Client: The target is an EsaB/YukD family protein from uncultured Blautia sp.

Target sequence: MRPFIIVSVQDEVGKFSYDMEIPTDIPVTQVTVNIAEVLNYYHKKEVMPMIGCRLWNKRTGKIISPDSTFAKEGIWQGDIIQIKR

Starting minibinder: MEEIIEKYRKLLQEEFKKRTGEDSPLSILISKKPEGVIALSNGGKPPESEEEAKKLKEEKAIQFEIWRELRPAYIKEMKEYLAQ

Predicted starting complex, target first:
Amino acid sequence: MRPFIIVSVQDEVGKFSYDMEIPTDIPVTQVTVNIAEVLNYYHKKEVMPMIGCRLWNKRTGKIISPDSTFAKEGIWQGDIIQIKR
Amino acid sequence: MEEIIEKYRKLLQEEFKKRTGEDSPLSILISKKPEGVIALSNGGKPPESEEEAKKLKEEKAIQFEIWRELRPAYIKEMKEYLAQ
């Protein structure tokens, strides 16, 4: 697995879509926090809660386990990742 | 820490212009972590043609390529800042 991959990150209702380069070898919980941080900072408001969000992979139809990594979860370059509350 | 993030956003924009001759049309979002995330957005506008979609994909690819070249220096500066 490449140390960084590019995915499309979308909110649950389709308000935004970002192409993001994500590290594959850190905990998914940390990835989720990093995503929320960058989105909330640039929007200057809370568009994604820092806790309680899950990441869902559209290709597999499964929640990405927070206790895992993108590498261990087998996330592919170009996957669509949706933020679920 | 915002100074480091703004420094690298500017470097990304300057290098894009140097390589392509045009200002980057992409919003660039960088997390406040050494090994965080970078996000690129065109404001959510769908491309109107296959040619526009191909250009947008190429612009994103160029921007991510520049980021990969800058990332080691960004990580080093962020780690030094956080170690204070």
């Amino acid at each position: 697995m490449r140390p960084f991959i590019i995915v499309s990150v979308q909110d649950e209702v389709g308000k935004f879509s970002y192409d993001m380069e994500i590290p594959t070898d850190i905990p998914v919980t940390q990835v989720t926090v990093n995503i929320a941080e960058v989105l909330n900072y640039y929007h200057k408001k809370e568009v994604m809660p820092m806790i309680g969000c899950r990441l869902w992979n559209k290709r597999t139809g499964k929640i990405i386990s927070p206790d895992s990594t993108f590498a261990k979860e087998g996330i592919w370059q170009g996957d669509i990742i949706q933020i679920k509350r | 820490m915002e100074e480091i993030i703004e420094k690298y956003r500017k470097l990304l924009q300057e290098e894009f212009k140097k390589r392509t001759g045009e200002d980057s049309p992409l919003s660039i979002l960088i997390s406040k972590k050494p090994e965080g995330v970078i996000a690129l957005s065109n404001g959510g506008k769908p491309p109107e043609s296959e040619e526009e979609a191909k250009k947008l994909k190429e612009e994103k690819a160029i921007q991510f390529e520049i980021w990969r070249e800058l990332r080691p220096a960004y990580i080093k500066e962020m780690k030094e800042y956080l170690a204070q």

Consultant: All structures and outcomes here are computed, not measured, and come from assessing the interface in predicted complexes.

Client: What happens in the first trial, binder arginine 68 to leucine?

Consultant: The design is predicted to bind more weakly, so the start remains the baseline. Arg68, in the binder's second helix, sits near the like-charged target Arg2 but forms a salt bridge with target Glu21. Losing that bridge may outweigh any relief from repulsion, though the leucine variant cannot be placed reliably.

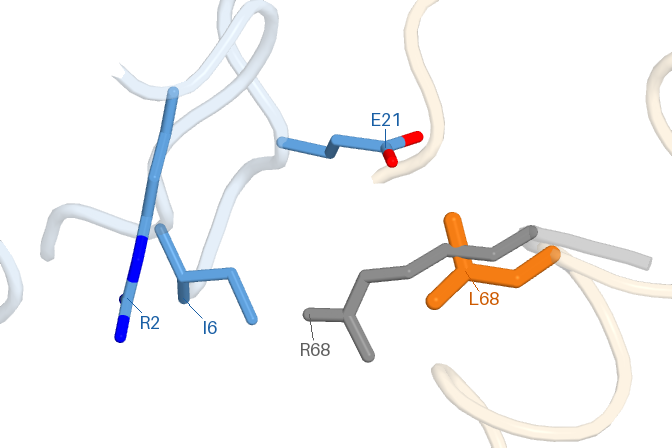
Arginine 68 to leucine, with the old side chain gray, the new one orange, and target Arg2, Ile6 and Glu21 blue. These views use one predicted model apiece and draw its polar contacts as dashes; the text goes by what most predictions agree on, which may be fewer bonds.

Client: What about lysine 32 to leucine, in a binder loop?

Consultant: Predicted binding is about the same, and the baseline stays. Both side chains rest against target Tyr41, so leucine may simply replace the nonpolar stretch of lysine.

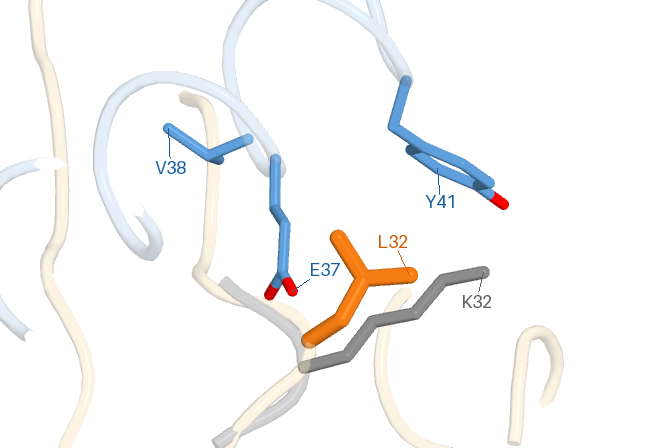
Lysine 32 to leucine, with target Glu37, Val38 and Tyr41.

Client: And isoleucine 38 to arginine, in the binder's second strand?

Consultant: That is a predicted loss, so it is dropped. The backbone hydrogen bond to target Glu21 survives, but isoleucine's packing against that residue goes. Despite its opposite charge, arginine forms no salt bridge in return.

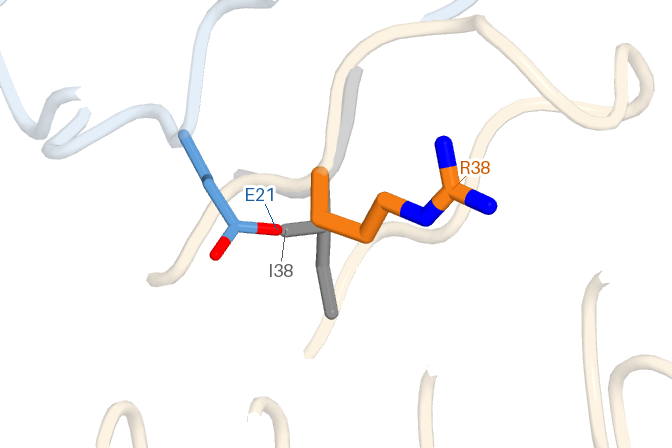
Isoleucine 38 to arginine, with target Glu21.

Client: How does binder lysine 32 to histidine fare?

Consultant: It is predicted to strengthen binding and becomes the baseline. Instead of leaning on target Tyr41, histidine lies against target Glu37 and makes hydrogen bonds to it, one through the backbone. Binder Ser31 also meets target Asn34. Since leucine changed little here, the ring's polar atoms may be what helps.

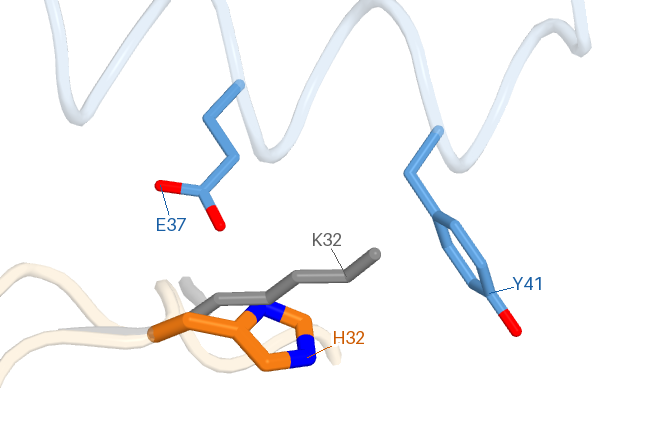
Lysine 32 to histidine, with target Glu37 and Tyr41.

Client: Next door in the loop, what does serine 31 to proline do?

Consultant: It brings a large predicted gain and is carried forward. Proline gives up serine's contact with target Asn34 and only grazes target Val38. Elsewhere, binder Glu2 gains a hydrogen bond to target Tyr41, while binder Arg9 and the Ile30 backbone gain bonds to target Tyr42. Some contacts disappear, including backbone bonds from binder His32 and Ile38. Proline restricts the backbone, so it may favor a loop shape that suits those tyrosines.

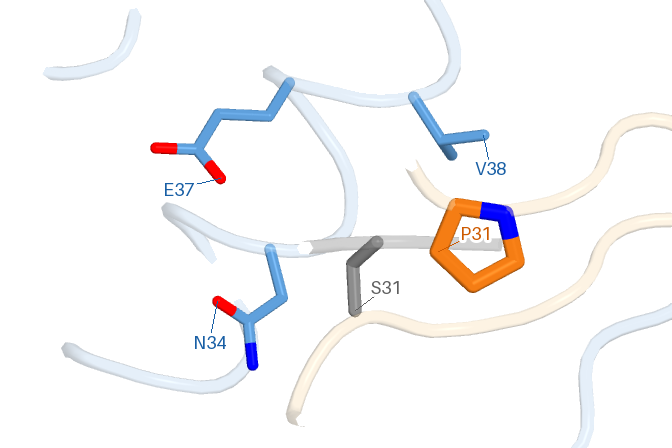
Serine 31 to proline, with target Asn34, Glu37 and Val38.

Client: What about glutamine 13 to asparagine, in the binder's first helix?

Consultant: The prediction is essentially unchanged, and the edit is not kept. Neither amide makes a lasting contact with the target.

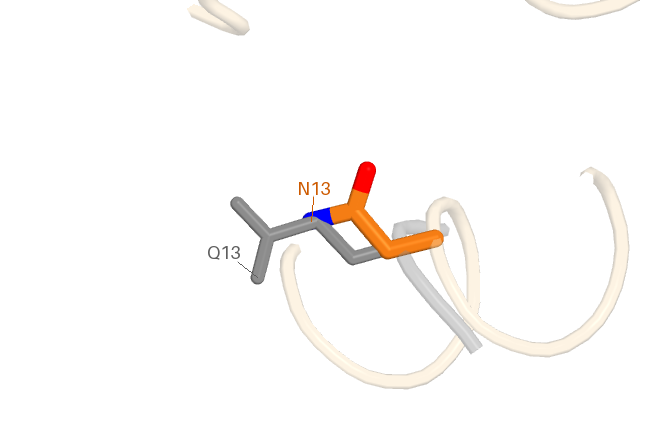
Glutamine 13 to asparagine, with no target residue close enough to draw.

Client: And glutamate 2 to tyrosine, in the same helix?

Consultant: This is predicted to weaken binding, so glutamate stays. Its hydrogen bond to target Tyr41 gives way to a glancing touch, and binder Arg9 and His32 lose contacts too. In the baseline, His32 now bonds to target Tyr41 and rests on target Tyr42, an arrangement the bulky ring may disturb.

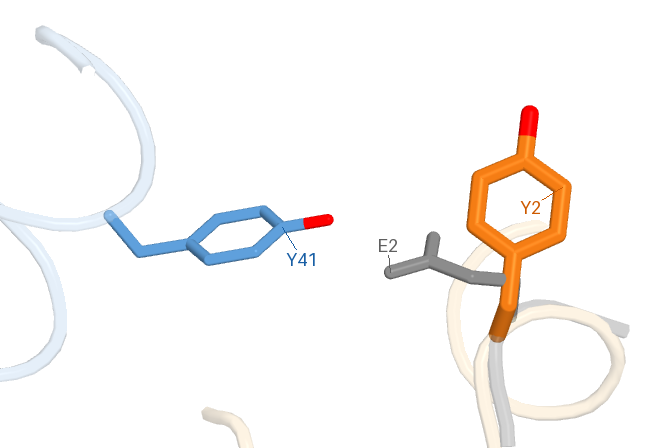
Glutamate 2 to tyrosine, with target Tyr41.

Client: What comes of isoleucine 30 to glutamine, in the binder loop?

Consultant: A large predicted loss, and the baseline holds. The backbone hydrogen bond to target Tyr42 disappears, and glutamine merely brushes target Tyr41. The binder shifts, gaining contacts at target Met20 and Glu21 while its Arg9 and His32 lose their bonds to the tyrosines. Isoleucine's branched side chain may help position the backbone.

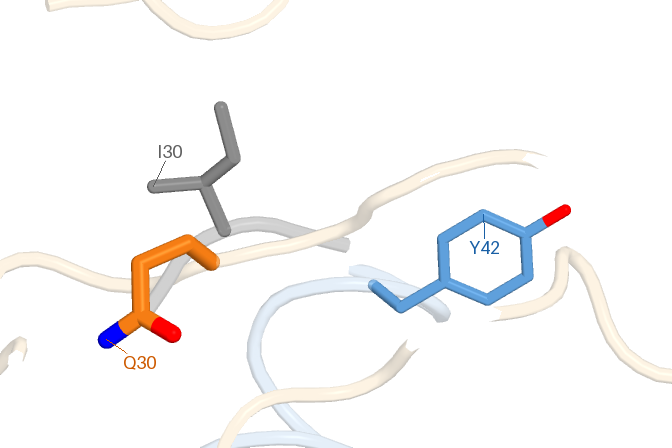
Isoleucine 30 to glutamine, with target Tyr42.

Client: How about leucine 29 to valine, in the binder's first strand?

Consultant: The variant is predicted to bind much more weakly and is dropped. Leucine spans target Tyr18 and Tyr42, but the shorter valine loses Tyr18. Hydrogen bonds from binder Arg9, Ile30 and His32 also go, suggesting that leucine's reach helps seat this region.

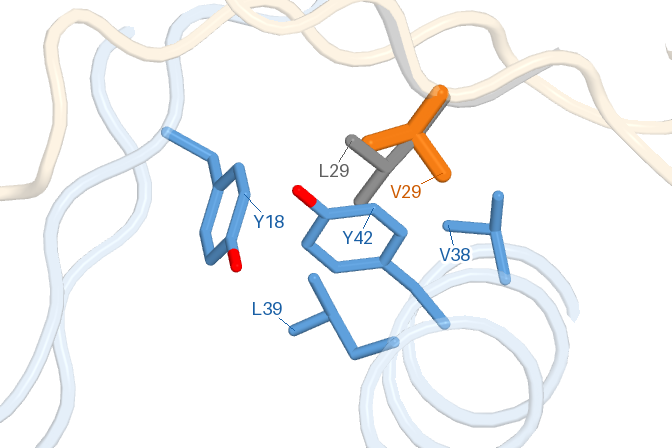
Leucine 29 to valine, with target Tyr18, Val38, Leu39 and Tyr42.

Client: And phenylalanine 64 to tyrosine, in the binder's second helix?

Consultant: Predicted binding weakens sharply, so phenylalanine remains. Its ring lies against target Ile6, Asp19, Met20 and Glu21. Tyrosine adds hydrogen bonds to the backbone of Asp19 and Met20 but stops packing against Met20, and binder Arg9 and His32 lose contacts with the target tyrosines. Accommodating the hydroxyl may compromise the wider fit.

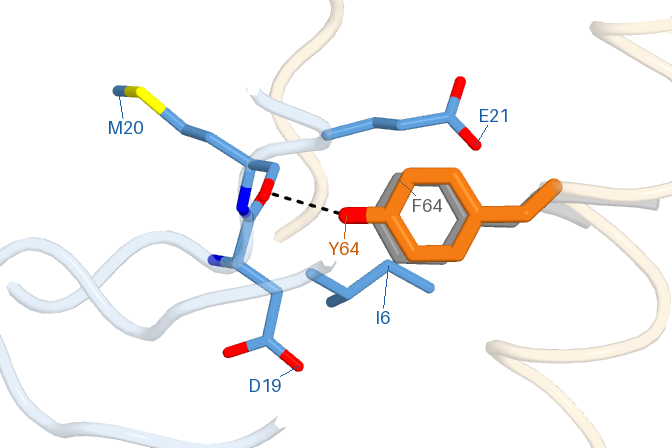
Phenylalanine 64 to tyrosine, with target Ile6, Asp19, Met20 and Glu21.

Client: What does leucine 40 to lysine do in the binder's second strand?

Consultant: It gives a large predicted loss and is set aside. The backbone bond to target Asp19 persists, and binder Asn42 gains bonds to target Ser17, but binder His32 loses contacts with target Tyr41 and Tyr42. The cost may therefore arise away from the edit.

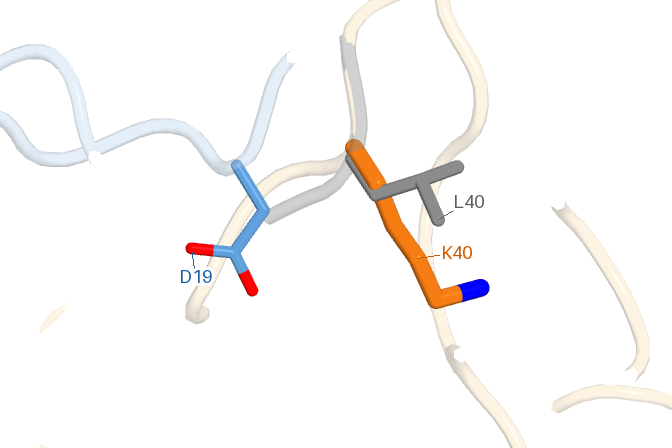
Leucine 40 to lysine, with target Asp19.

Client: What about glutamate 59 to tyrosine, in the binder's second helix?

Consultant: This design is predicted to bind more tightly and becomes the baseline. Neither residue touches the target consistently, so contacts do not explain the gain. Removing a negative charge from a helix that faces target Asp19 and Glu21 might help, but that is conjecture.

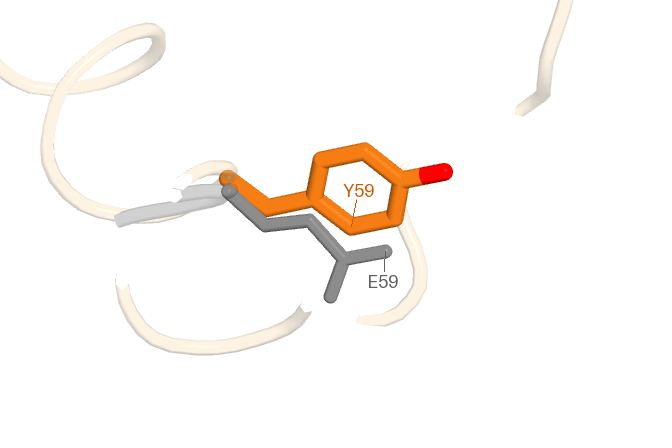
Glutamate 59 to tyrosine, with no target residue close enough to draw.

Client: On this baseline, how does binder leucine 29 to valine fare?

Consultant: Again it is predicted to weaken binding greatly, and leucine stays. Valine now touches target Val38 as well as Tyr42, but still misses Tyr18. Binder Ile30 again loses its backbone bond, supporting the idea that reach matters.

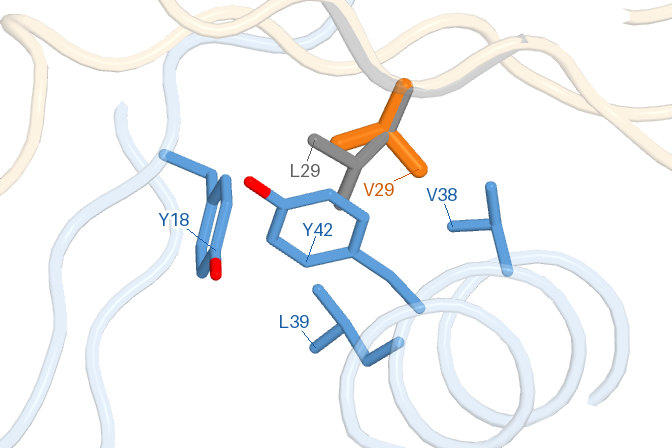
Leucine 29 to valine, with target Tyr18, Val38, Leu39 and Tyr42.

Client: And glutamate 35 to asparagine, in the binder loop?

Consultant: Predicted binding holds level, so the baseline stands. Both residues make a backbone hydrogen bond to target Asn34, which probably depends little on this side chain.

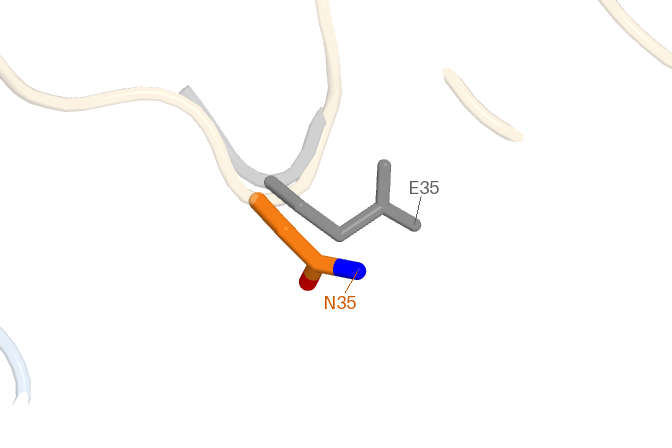
Glutamate 35 to asparagine, with no target residue close enough to draw.

Client: What does binder leucine 40 to lysine do with Tyr59 present?

Consultant: The predicted loss is again large, and the edit is dropped. The backbone still pairs with target Asp19, while binder His32 again loses its bond to target Tyr41. Local contacts do not explain why lysine is so costly.

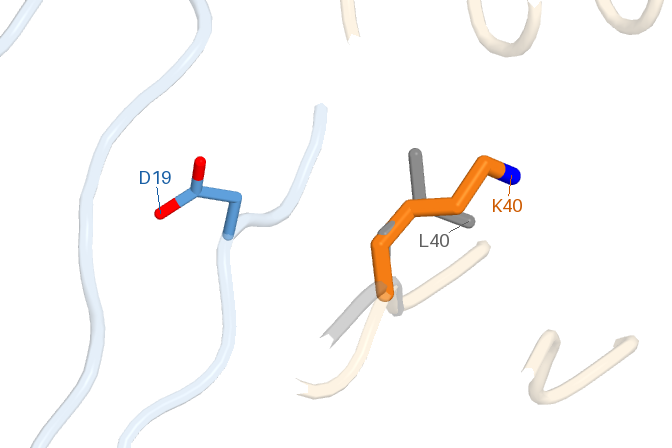
Leucine 40 to lysine, with target Asp19.

Client: How about alanine 39 to phenylalanine, in the same strand?

Consultant: It is predicted to bind far more weakly, so alanine stays. The ring keeps alanine's contacts with target Tyr18 and Met20 and adds target Val38, but binder Glu2, Ile30 and His32 lose their hydrogen bonds to target Tyr41 and Tyr42. The extra bulk may wedge those surfaces apart.

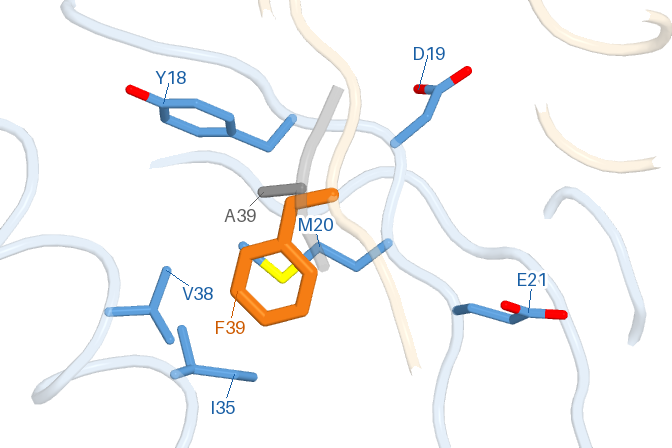
Alanine 39 to phenylalanine, with target residues including Tyr18, Met20 and Val38.

Client: And arginine 9 to histidine, in the binder's first helix?

Consultant: There is little predicted change, and the edit is not adopted. In this baseline arginine only skims target Tyr42, so histidine's lack of steady contact probably sacrifices little.

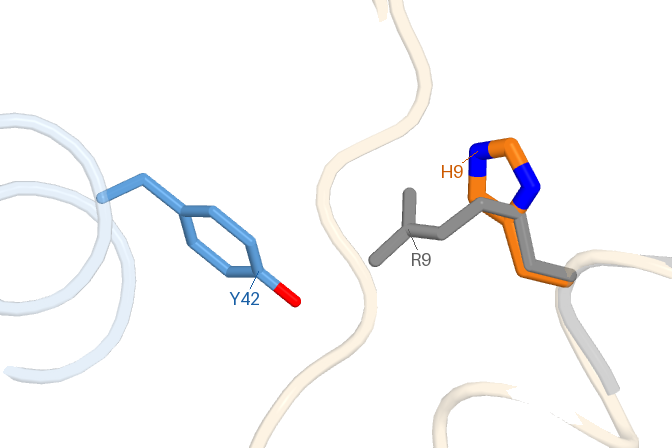
Arginine 9 to histidine, with target Tyr42.

Client: Which design is best overall?

Consultant: The one combining lysine 32 to histidine, serine 31 to proline and glutamate 59 to tyrosine. It is predicted to bind much more tightly than the start, with a confidently modelled interface.

Final sequence: MEEIIEKYRKLLQEEFKKRTGEDSPLSILIPHKPEGVIALSNGGKPPESEEEAKKLKEYKAIQFEIWRELRPAYIKEMKEYLAQ

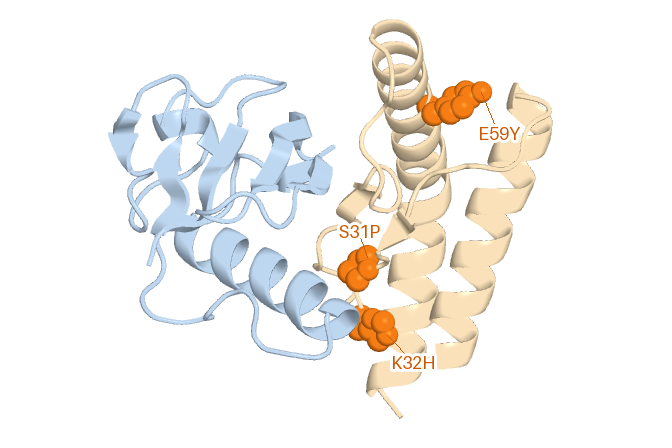
The whole final complex, with the target pale blue, the binder pale orange, and side chains that differ from the start as orange spheres.

Client: What does this target want from a binder?

Consultant: The predictions favor a firm hold on target Tyr41 and Tyr42, through hydrogen bonds from binder Glu2, His32 and the Ile30 backbone, with Pro31 probably shaping the loop. Binder position 29 does better with leucine, long enough to reach target Tyr18 too.

Along the target's strand, they favor a small binder Ala39, a nonpolar Leu40 whose backbone pairs with target Asp19, and the plain aromatic ring of binder Phe64. Positive side chains complete the interface, with binder Lys60 meeting target Asp19, and binder Arg68 and Arg71 meeting target Glu21, although only Arg68 is tested by an edit.

In the binder, the predictions disfavor shortening position 29, enlarging 39, removing the charge at 68, replacing nonpolar residues at 30, 38 or 40 with polar or charged ones, and placing tyrosine at 2 or 64. New local contacts tend not to pay when the hold on the target's tyrosines slips.